# Redesigning a two-helix face against an acidic, β-strand-lined site

The most distinctive residue of this site is an aspartate on an exposed loop, which the starting binder surrounds with both greasy and positively charged side chains. Two more aspartates sit on a neighboring loop, and beside them runs a strip of valines. The target is a lipocalin-like domain-containing protein from Bacteroidota, and the binder is a minibinder of 63 residues. Every structure here, and every verdict on binding, comes out of a computation and not out of an experiment.

Target sequence: MKTYLPLFLLALISLTFSCTKDDDPEDLLTKDGKFPISELAGTWEATKAQFSVSSVSVDVVEDGGTASMTVQSNGKFVLTINPLDRNAYTVSGELFWEEWQETYYFAIVWDDYPDDWDTYGHTFDGTTLSFNGGTDNGEYDFNNDGNSVSCSIHFIFTRS

Starting binder sequence: QITLEELIFFYNAAEEDFEAFQAEVIATGNAGSEDVQEIDREYREMLRSLRRLLFAYQAKEQQ

Predicted complex (target, then binder):
Amino acid sequence: MKTYLPLFLLALISLTFSCTKDDDPEDLLTKDGKFPISELAGTWEATKAQFSVSSVSVDVVEDGGTASMTVQSNGKFVLTINPLDRNAYTVSGELFWEEWQETYYFAIVWDDYPDDWDTYGHTFDGTTLSFNGGTDNGEYDFNNDGNSVSCSIHFIFTRS
Amino acid sequence: QITLEELIFFYNAAEEDFEAFQAEVIATGNAGSEDVQEIDREYREMLRSLRRLLFAYQAKEQQ
Repeated sequence: MKTYLPLFLLALISLTFSCTKDDDPEDLLTKDGKFPISELAGTWEATKAQFSVSSVSVDVVEDGGTASMTVQSNGKFVLTINPLDRNAYTVSGELFWEEWQETYYFAIVWDDYPDDWDTYGHTFDGTTLSFNGGTDNGEYDFNNDGNSVSCSIHFIFTRS
Repeated sequence: QITLEELIFFYNAAEEDFEAFQAEVIATGNAGSEDVQEIDREYREMLRSLRRLLFAYQAKEQQ
């Protein structure tokens, strides 16, 4: 069963990446893919902010906290996570489309890991945005000891 | 000579191993350990390398 699930996950990933030689890297970071990144500009409030590893799962919103995101028209974002049991913190980065053989993949680079961008599953309908990443695509301080552990993430945002 | 299916299998096994490692780190509270952080970085680098190789394989198949 796990081999089938990774094949499914890999099918999502397998539609990712090699850059074409003719595109300006800055253009790709802000360029339109399945929709213009500028359509994400604005403020977003999470209805789900889940961090998970195996059977351990934390959803900051379900647990009574909040998560909000501000996105600029060029895809730069700031995400503020405010768990109920600890101080709020921010993470930042860029949302962009990565092109491979005329196909576009939703991608995130986090400012704390500028060489370690990856592609994410996503949905977007104009008012609701979701994205999810695999086991090395997020991190959270599960034990509240000042140290984060790499994990999967799943966020669902509604425009606010 | 490795096939795409074999590469997918290896990637999935590596991801499962990393998930088990992460769960152990949470259970033991050892995320601050220098050794744990080094292992985490090595897993991340390995998974990233495998993803890039998978992308290259799939580019070849589409041509």

The central aspartate is target Asp136. In the starting model, binder Phe18, Arg44 and Leu47 rest against it, and Arg51 forms salt bridges with it and with target Asp118. Binder Arg48 pairs with target Asp116. On helix 1, binder Ile26 lies against target Val53, Phe142 and Val149, while its backbone hydrogen-bonds to target Asn143. Binder Gln22 bridges the two regions, touching the valines and hydrogen-bonding to the backbone of target Thr135 and Ser150.

## Gln58 to Glu

The first mutation, Gln58 to Glu on helix 2, is neither favored nor disfavored by the calculation. Gln58 only grazes target Trp100, and Glu58 has no lasting contact. Elsewhere, binder Glu15 and Glu19 lose hydrogen bonds to target Thr135 and the Ser54 backbone. The likely reason for the flat result is that position 58 contributes little to begin with. The starting design remains the parent sequence.

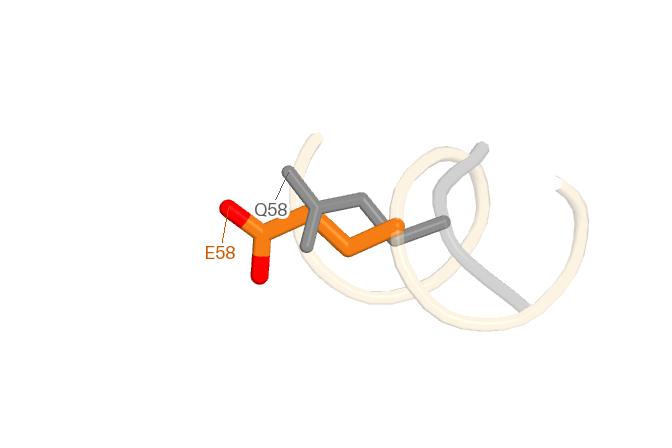
Close-up of Gln58 to Glu, with the old side chain gray and the new one orange, the old binder laid onto the new pose, and no target residue near enough to be drawn in blue. The close-ups each come from a single predicted structure, whose polar contacts are dashed; the text counts only contacts that most of the models share.

## Gly32 to Asn with Gln63 to Tyr

This mutant pairs Gly32 to Asn, in the loop between the helices, with Gln63 to Tyr at the C-terminal end. The calculation disfavors it. Asn32 now sits against target Asn147, which Gly32 hardly reached, while Tyr63 loses a faint contact with target Gln101. Binder Glu15 and Glu19 gain hydrogen bonds to Thr135, but Ile26 no longer touches target Val53. That lost nonpolar contact may outweigh the polar gains, though the two mutations cannot be separated. The parent sequence is unchanged.

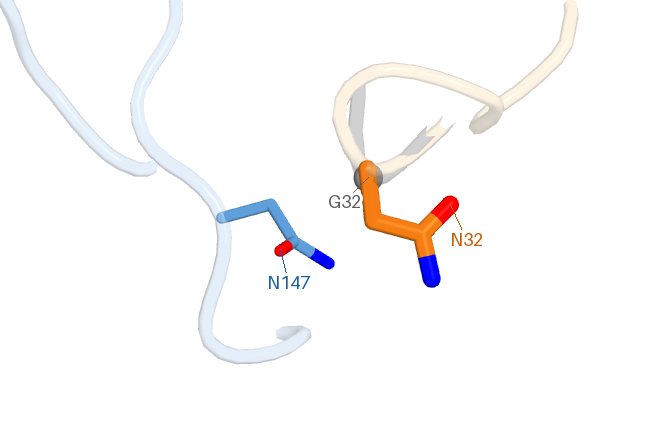
Close-up of Gly32 to Asn beside target Asn147, with the old binder laid onto the new pose.

## Phe18 to Ser with Ala31 to Leu

Here Phe18 to Ser, on helix 1, is combined with Ala31 to Leu, in the loop. The pair is strongly disfavored by the calculation. In the parent sequence, Phe18 covers target Asp136 and Ser150, and Ala31 rests on target Asn147. The model does not place either new side chain reliably, so its contacts cannot explain the result. Serine is much smaller than phenylalanine and lacks its aromatic ring, which may matter, but the mutant does not show which mutation does the damage. The parent sequence stays in place.

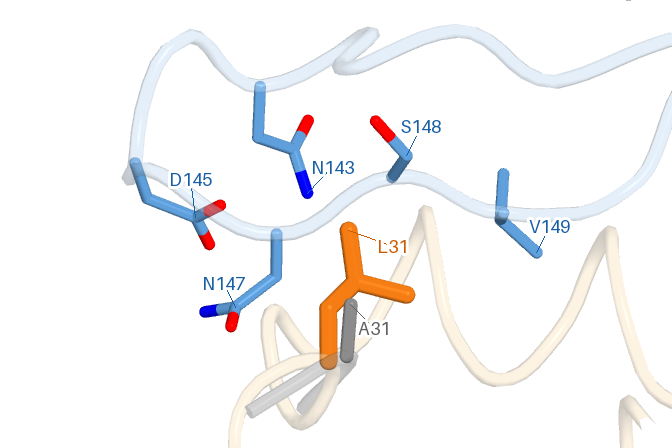
Close-up of Ala31 to Leu near target Asn143, Asp145, Asn147, Ser148 and Val149.

## Ala23 to Leu

Ala23 to Leu, a single mutation on helix 1, is strongly favored by the calculation. Alanine makes only marginal contact with target Val53 and Ser54; leucine lies firmly against both and reaches Val56 as well. The binder shifts on the target, and polar contacts change with it: Glu15 and Glu19 lose hydrogen bonds to Thr135 and the Ser54 backbone, while Gln22 gains one to Thr135. The inference is that a larger nonpolar side chain suits the valine strip well enough to repay those losses. This mutant becomes the parent sequence.

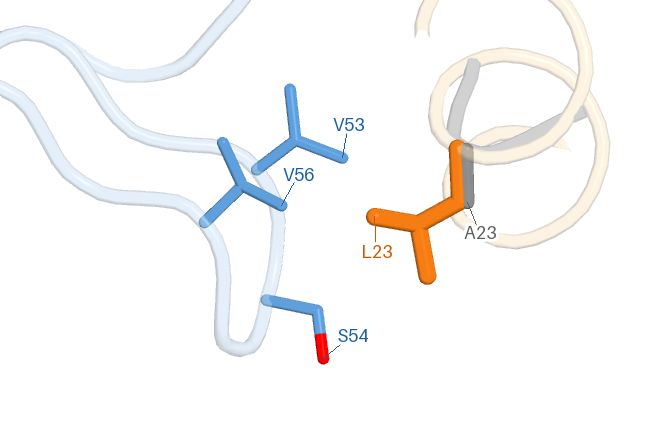
Close-up of Ala23 to Leu against target Val53, Ser54 and Val56, with the old binder laid onto the new pose.

## Leu47 to Asn

Leu47 to Asn, on helix 2, is disfavored by the calculation. Leu47 rests against target Asp136, whereas Asn47 makes only slight contact with Asp136 and Thr135. The neighborhood loosens too, as binder Phe18 gives up its contacts with Thr135 and Ser150. Although asparagine is polar and sits near an acidic residue, it forms no hydrogen bond here, so the loss of nonpolar bulk is the likelier cause. The Leu23 mutant remains the parent sequence.

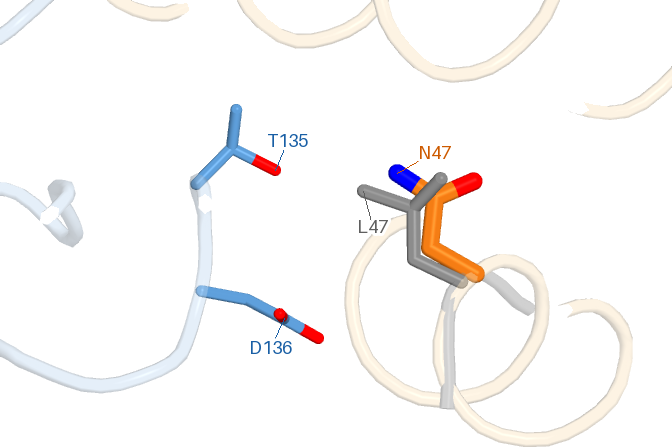
Close-up of Leu47 to Asn near target Thr135 and Asp136.

## Ile26 to Tyr

The next mutation, Ile26 to Tyr near the end of helix 1, is strongly disfavored by the calculation. Isoleucine touches target Val53, Phe142 and Val149. Tyrosine keeps Phe142 and adds Val56 and Asn143, but loses both Val53 and Val149. The backbone hydrogen bond to Asn143 survives, so its loss cannot be the explanation. Tyrosine's larger size probably fits this spot poorly, since the whole binder shifts and Phe18 and Gln22 lose contacts as well. The parent sequence does not change.

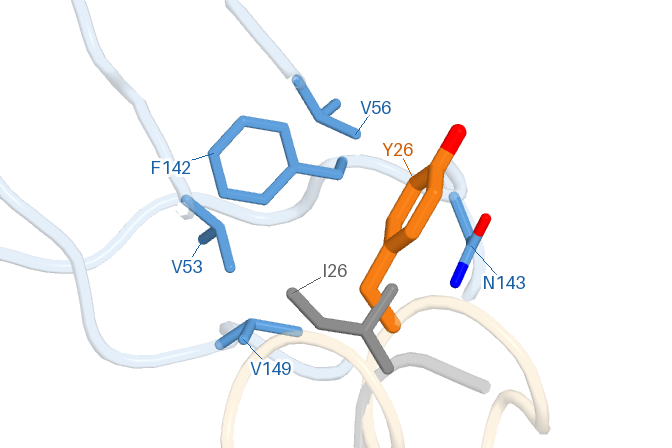
Close-up of Ile26 to Tyr among target Val53, Val56, Phe142, Asn143 and Val149.

## Ile26 to Val with Ile39 to Glu

Two mutations come together here: Ile26 to Val on helix 1 and Ile39 to Glu on helix 2. The calculation strongly disfavors the pair. Val26 keeps target Phe142, Val149 and the backbone hydrogen bond to Asn143, but no longer reaches Val53, the contact that Tyr26 also loses. Glu39 gives up a slight contact with target Lys2. Valine's shorter side chain may explain the gap at Val53, but Glu39 could share the blame. The parent sequence is kept.

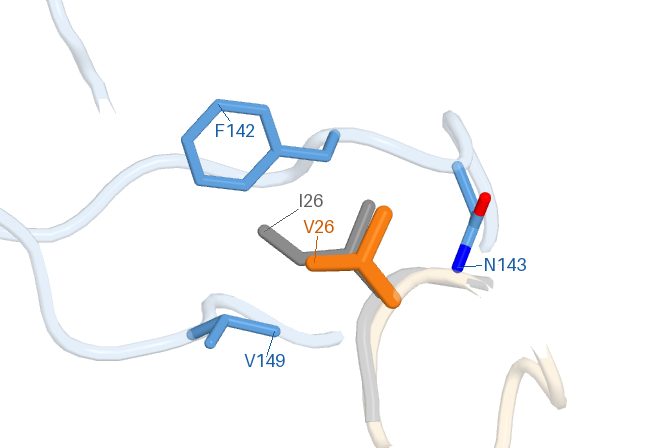
Close-up of Ile26 to Val near target Phe142, Asn143 and Val149, with the old binder laid onto the new pose.

## Asp17 to Pro

Asp17 to Pro, within helix 1, is strongly disfavored by the calculation. Asp17 makes only faint contact with target Lys2 and Leu5, and Pro17 makes none, so the direct loss is small. Farther away, binder Arg44 loses its salt bridge with target Asp116. Proline fits poorly inside a helix, and a disturbed helix 1 is a more plausible cause than the missing contacts. The parent sequence stands.

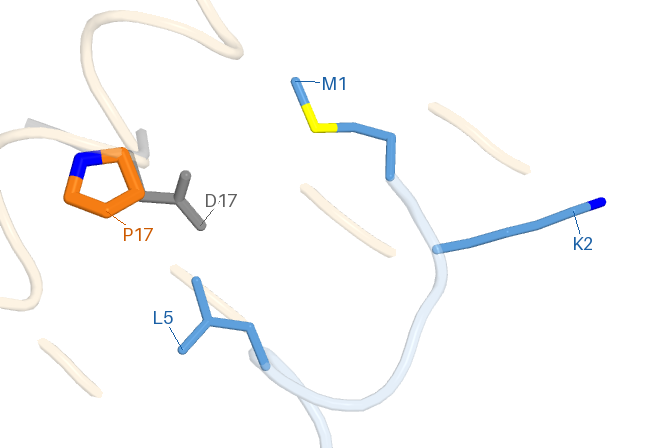
Close-up of Asp17 to Pro near target Met1, Lys2 and Leu5.

## Gln22 to Glu

Gln22 to Glu, at the center of helix 1, leaves the calculation essentially indifferent. This is surprising, because Gln22 hydrogen-bonds to Thr135 and to the backbone of Thr135 and Ser150, and Glu22 keeps none of these bonds. It does still touch target Val53 and Val149, and adds Ser150. Binder Glu15 gains hydrogen bonds to Thr135, which may compensate, although it also brings its negative charge close to Asp136. The parent sequence keeps Gln22.

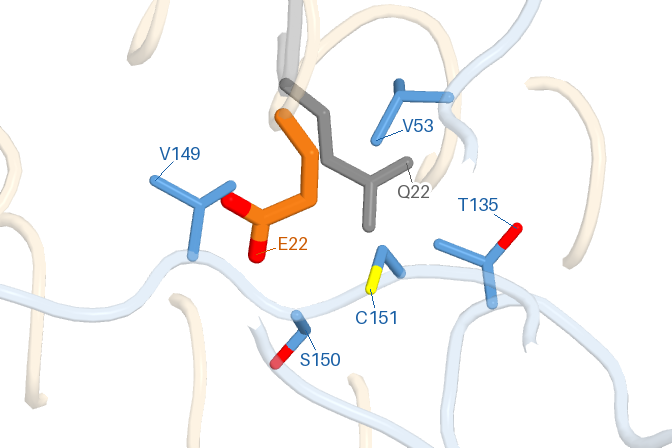
Close-up of Gln22 to Glu among target Val53, Thr135, Val149, Ser150 and Cys151.

## Ser49 to Asn with Ala59 to Val

This mutant carries Ser49 to Asn and Ala59 to Val, both on helix 2, and is disfavored by the calculation. Position 49 has no lasting target contact before or after. Val59 keeps target Gln101 and adds Trp100, so the local contacts alone would not predict a poorer result. The binder shifts, however, and Gln22 loses its hydrogen bond to Thr135. Valine's extra bulk may force that shift, but the pairing leaves this open. The parent sequence is retained.

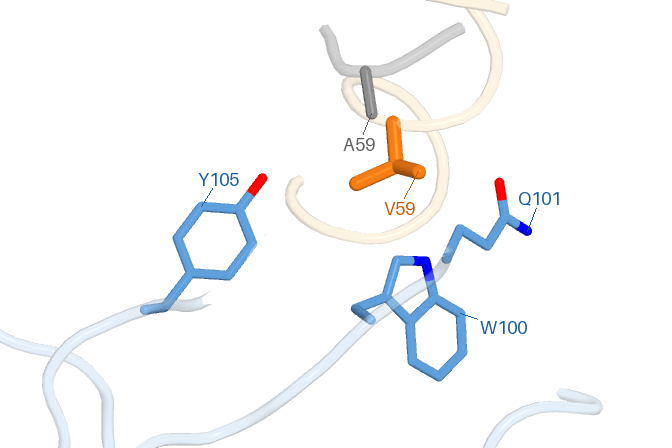
Close-up of Ala59 to Val near target Trp100, Gln101 and Tyr105.

## Arg48 to Lys

Arg48 to Lys, on helix 2, is favored by the calculation. Both side chains are positively charged, and both form a salt bridge with target Asp116. Lysine also hydrogen-bonds to the backbone of target Trp117, while arginine's contact with Asp118 is given up. Binder Leu53 also comes to rest against target Phe17. The added hydrogen bond, with the charge pairing intact, is a reasonable explanation. This mutant becomes the new parent sequence.

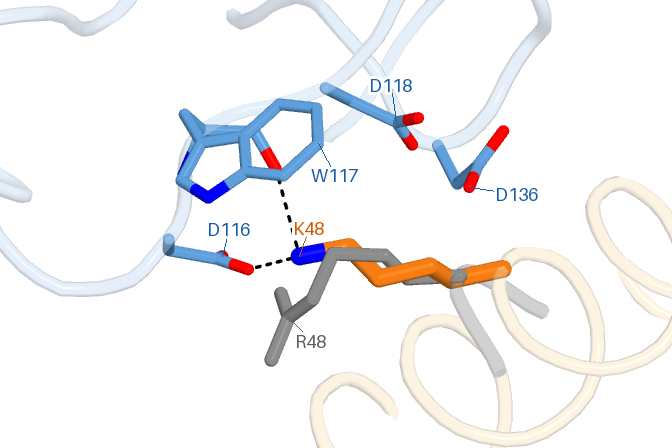
Close-up of Arg48 to Lys near target Asp116, Trp117, Asp118 and Asp136.

## Met46 to Val with Ser49 to Thr

Met46 to Val and Ser49 to Thr, both on helix 2, produce no meaningful change in the calculation. Met46 touches target Pro6; Val46 touches target Leu10 instead. Position 49 again lacks a lasting contact. One nonpolar contact replaces another, which fits the flat result. The Lys48 mutant remains the parent sequence.

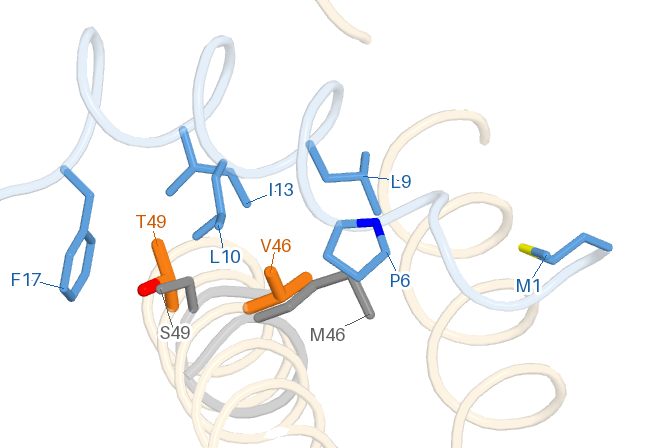
Close-up of Met46 to Val and Ser49 to Thr near target Met1, Pro6, Leu9, Leu10, Ile13 and Phe17.

## Met46 to Val alone

With Ser49 restored, Met46 to Val by itself is again neutral in the calculation. Valine now lies against target Leu5 rather than Pro6. The nonpolar character of position 46 is preserved, and its exact partner among these target residues seems to matter little. Comparison with the previous mutant gives no sign that Thr49 helps or harms. The parent sequence keeps Met46.

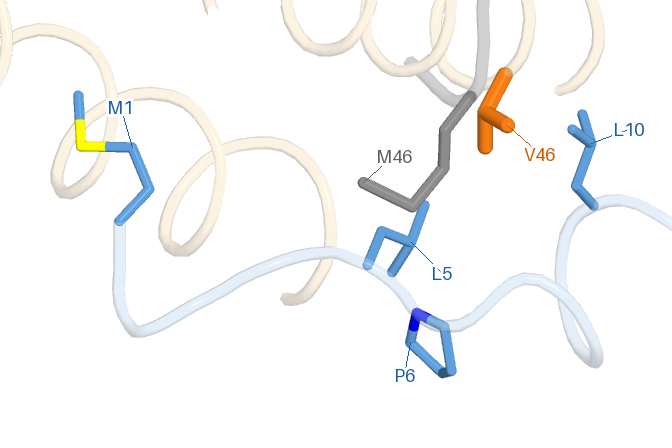
Close-up of Met46 to Val near target Met1, Leu5, Pro6 and Leu10.

## Glu19 to Ala

Glu19 to Ala, on helix 1, is neither favored nor disfavored by the calculation. Glu19 lies against target Val53 and Thr135, while Ala19 keeps only a trace of contact with Val53. Losing the charge and most of the side chain costs nothing noticeable, so Glu19 probably contributes little to the predicted binding. The parent sequence is unchanged.

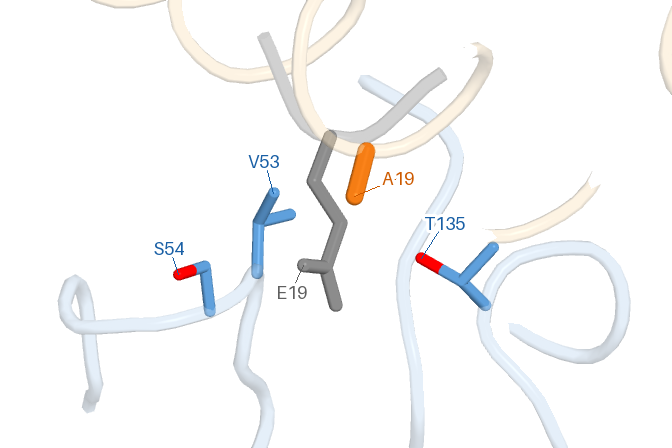
Close-up of Glu19 to Ala near target Val53, Ser54 and Thr135.

## Phe18 to Ile

Phe18 to Ile tests position 18 by itself, and the calculation disfavors it. Phenylalanine rests solidly on target Thr135, Asp136 and Ser150; isoleucine only skims all three. Lys48 also loses its hydrogen bond to the Trp117 backbone, although Arg51 gains one to Asn137. Isoleucine is nonpolar too, so greasiness alone does not seem to be enough: the larger aromatic ring appears to be what fills this spot. Phe18 stays in the parent sequence.

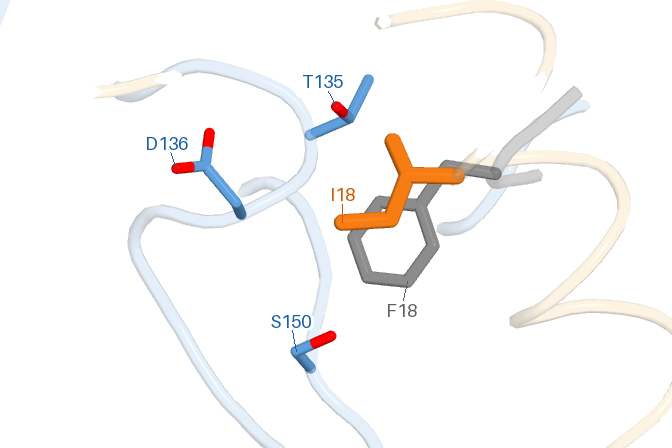
Close-up of Phe18 to Ile near target Thr135, Asp136 and Ser150.

## Ala20 to Met with Phe55 to Tyr

The last mutant joins Ala20 to Met, on helix 1, with Phe55 to Tyr, on helix 2. The pair is favored by the calculation. Met20, like Ala20, has no lasting target contact. Tyr55 keeps Phe55's contacts with target Tyr105 and Thr119 and adds a hydrogen bond to Thr119, while Leu53 leaves Phe17. Tyrosine's hydroxyl offers a plausible reason, but Met20 may contribute in ways the contacts do not show. This mutant replaces the parent sequence.

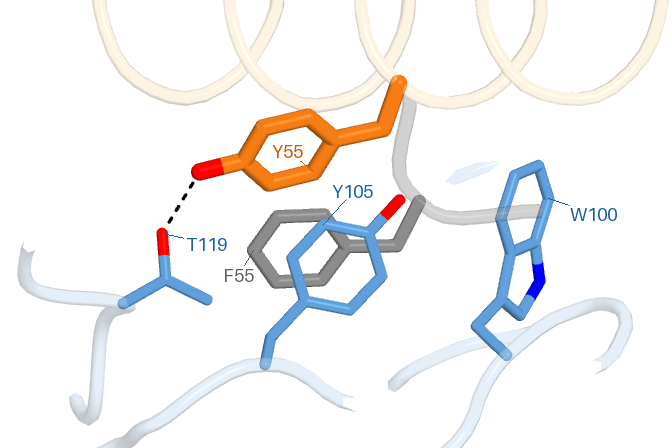
Close-up of Phe55 to Tyr near target Trp100, Tyr105 and Thr119.

## The final design

The overall best is this last mutant, which carries Met20, Leu23, Lys48 and Tyr55. The calculation strongly favors it over the starting design.

Final binder sequence: QITLEELIFFYNAAEEDFEMFQLEVIATGNAGSEDVQEIDREYREMLKSLRRLLYAYQAKEQQ

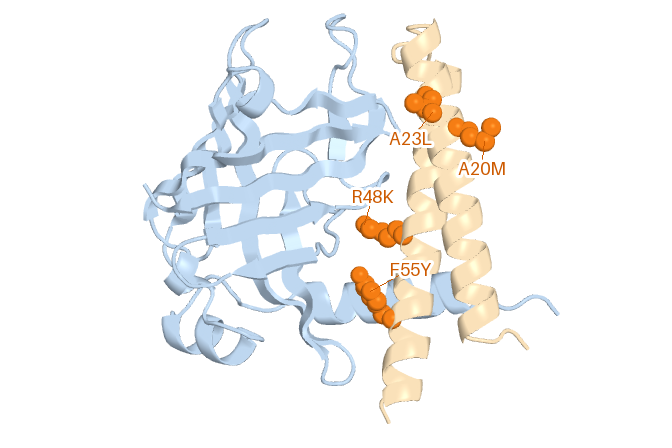
The whole final complex, with the target pale blue, the binder pale orange, and the side chains that differ from the start shown as orange spheres.

## What this target wants from a binder

The predictions favor a nonpolar helix 1 against the valine strip. Position 23 wants leucine rather than alanine, to cover target Val53, Ser54 and Val56. Position 26 looks best as isoleucine: tyrosine alone, and valine alongside Glu39, are both strongly disfavored, and both lose Val53. Position 18 calls for phenylalanine over Thr135, Asp136 and Ser150, and position 47 for leucine rather than asparagine beside Asp136.

Around the acidic loops, the predictions favor positive charge. Lysine surpasses arginine at position 48, where it pairs with Asp116 and also reaches the Trp117 backbone. Arg44, Arg51 and Arg52 form salt bridges with the same aspartates in the final model, but none of them is mutated, so their importance is inferred. Tyrosine at position 55 is promising beside Thr119, with the caveat that it arrives together with Met20.

Some positions are forgiving. Glutamate at 22 or 58, alanine at 19 and valine at 46 all leave the prediction about where it was, so a visible contact, even a hydrogen bond, does not guarantee a predicted benefit. What to avoid is clearest at position 17, where proline is strongly disfavored within helix 1. Changes at Gly32 and Ala59 call for caution too, although each was tried only alongside another mutation.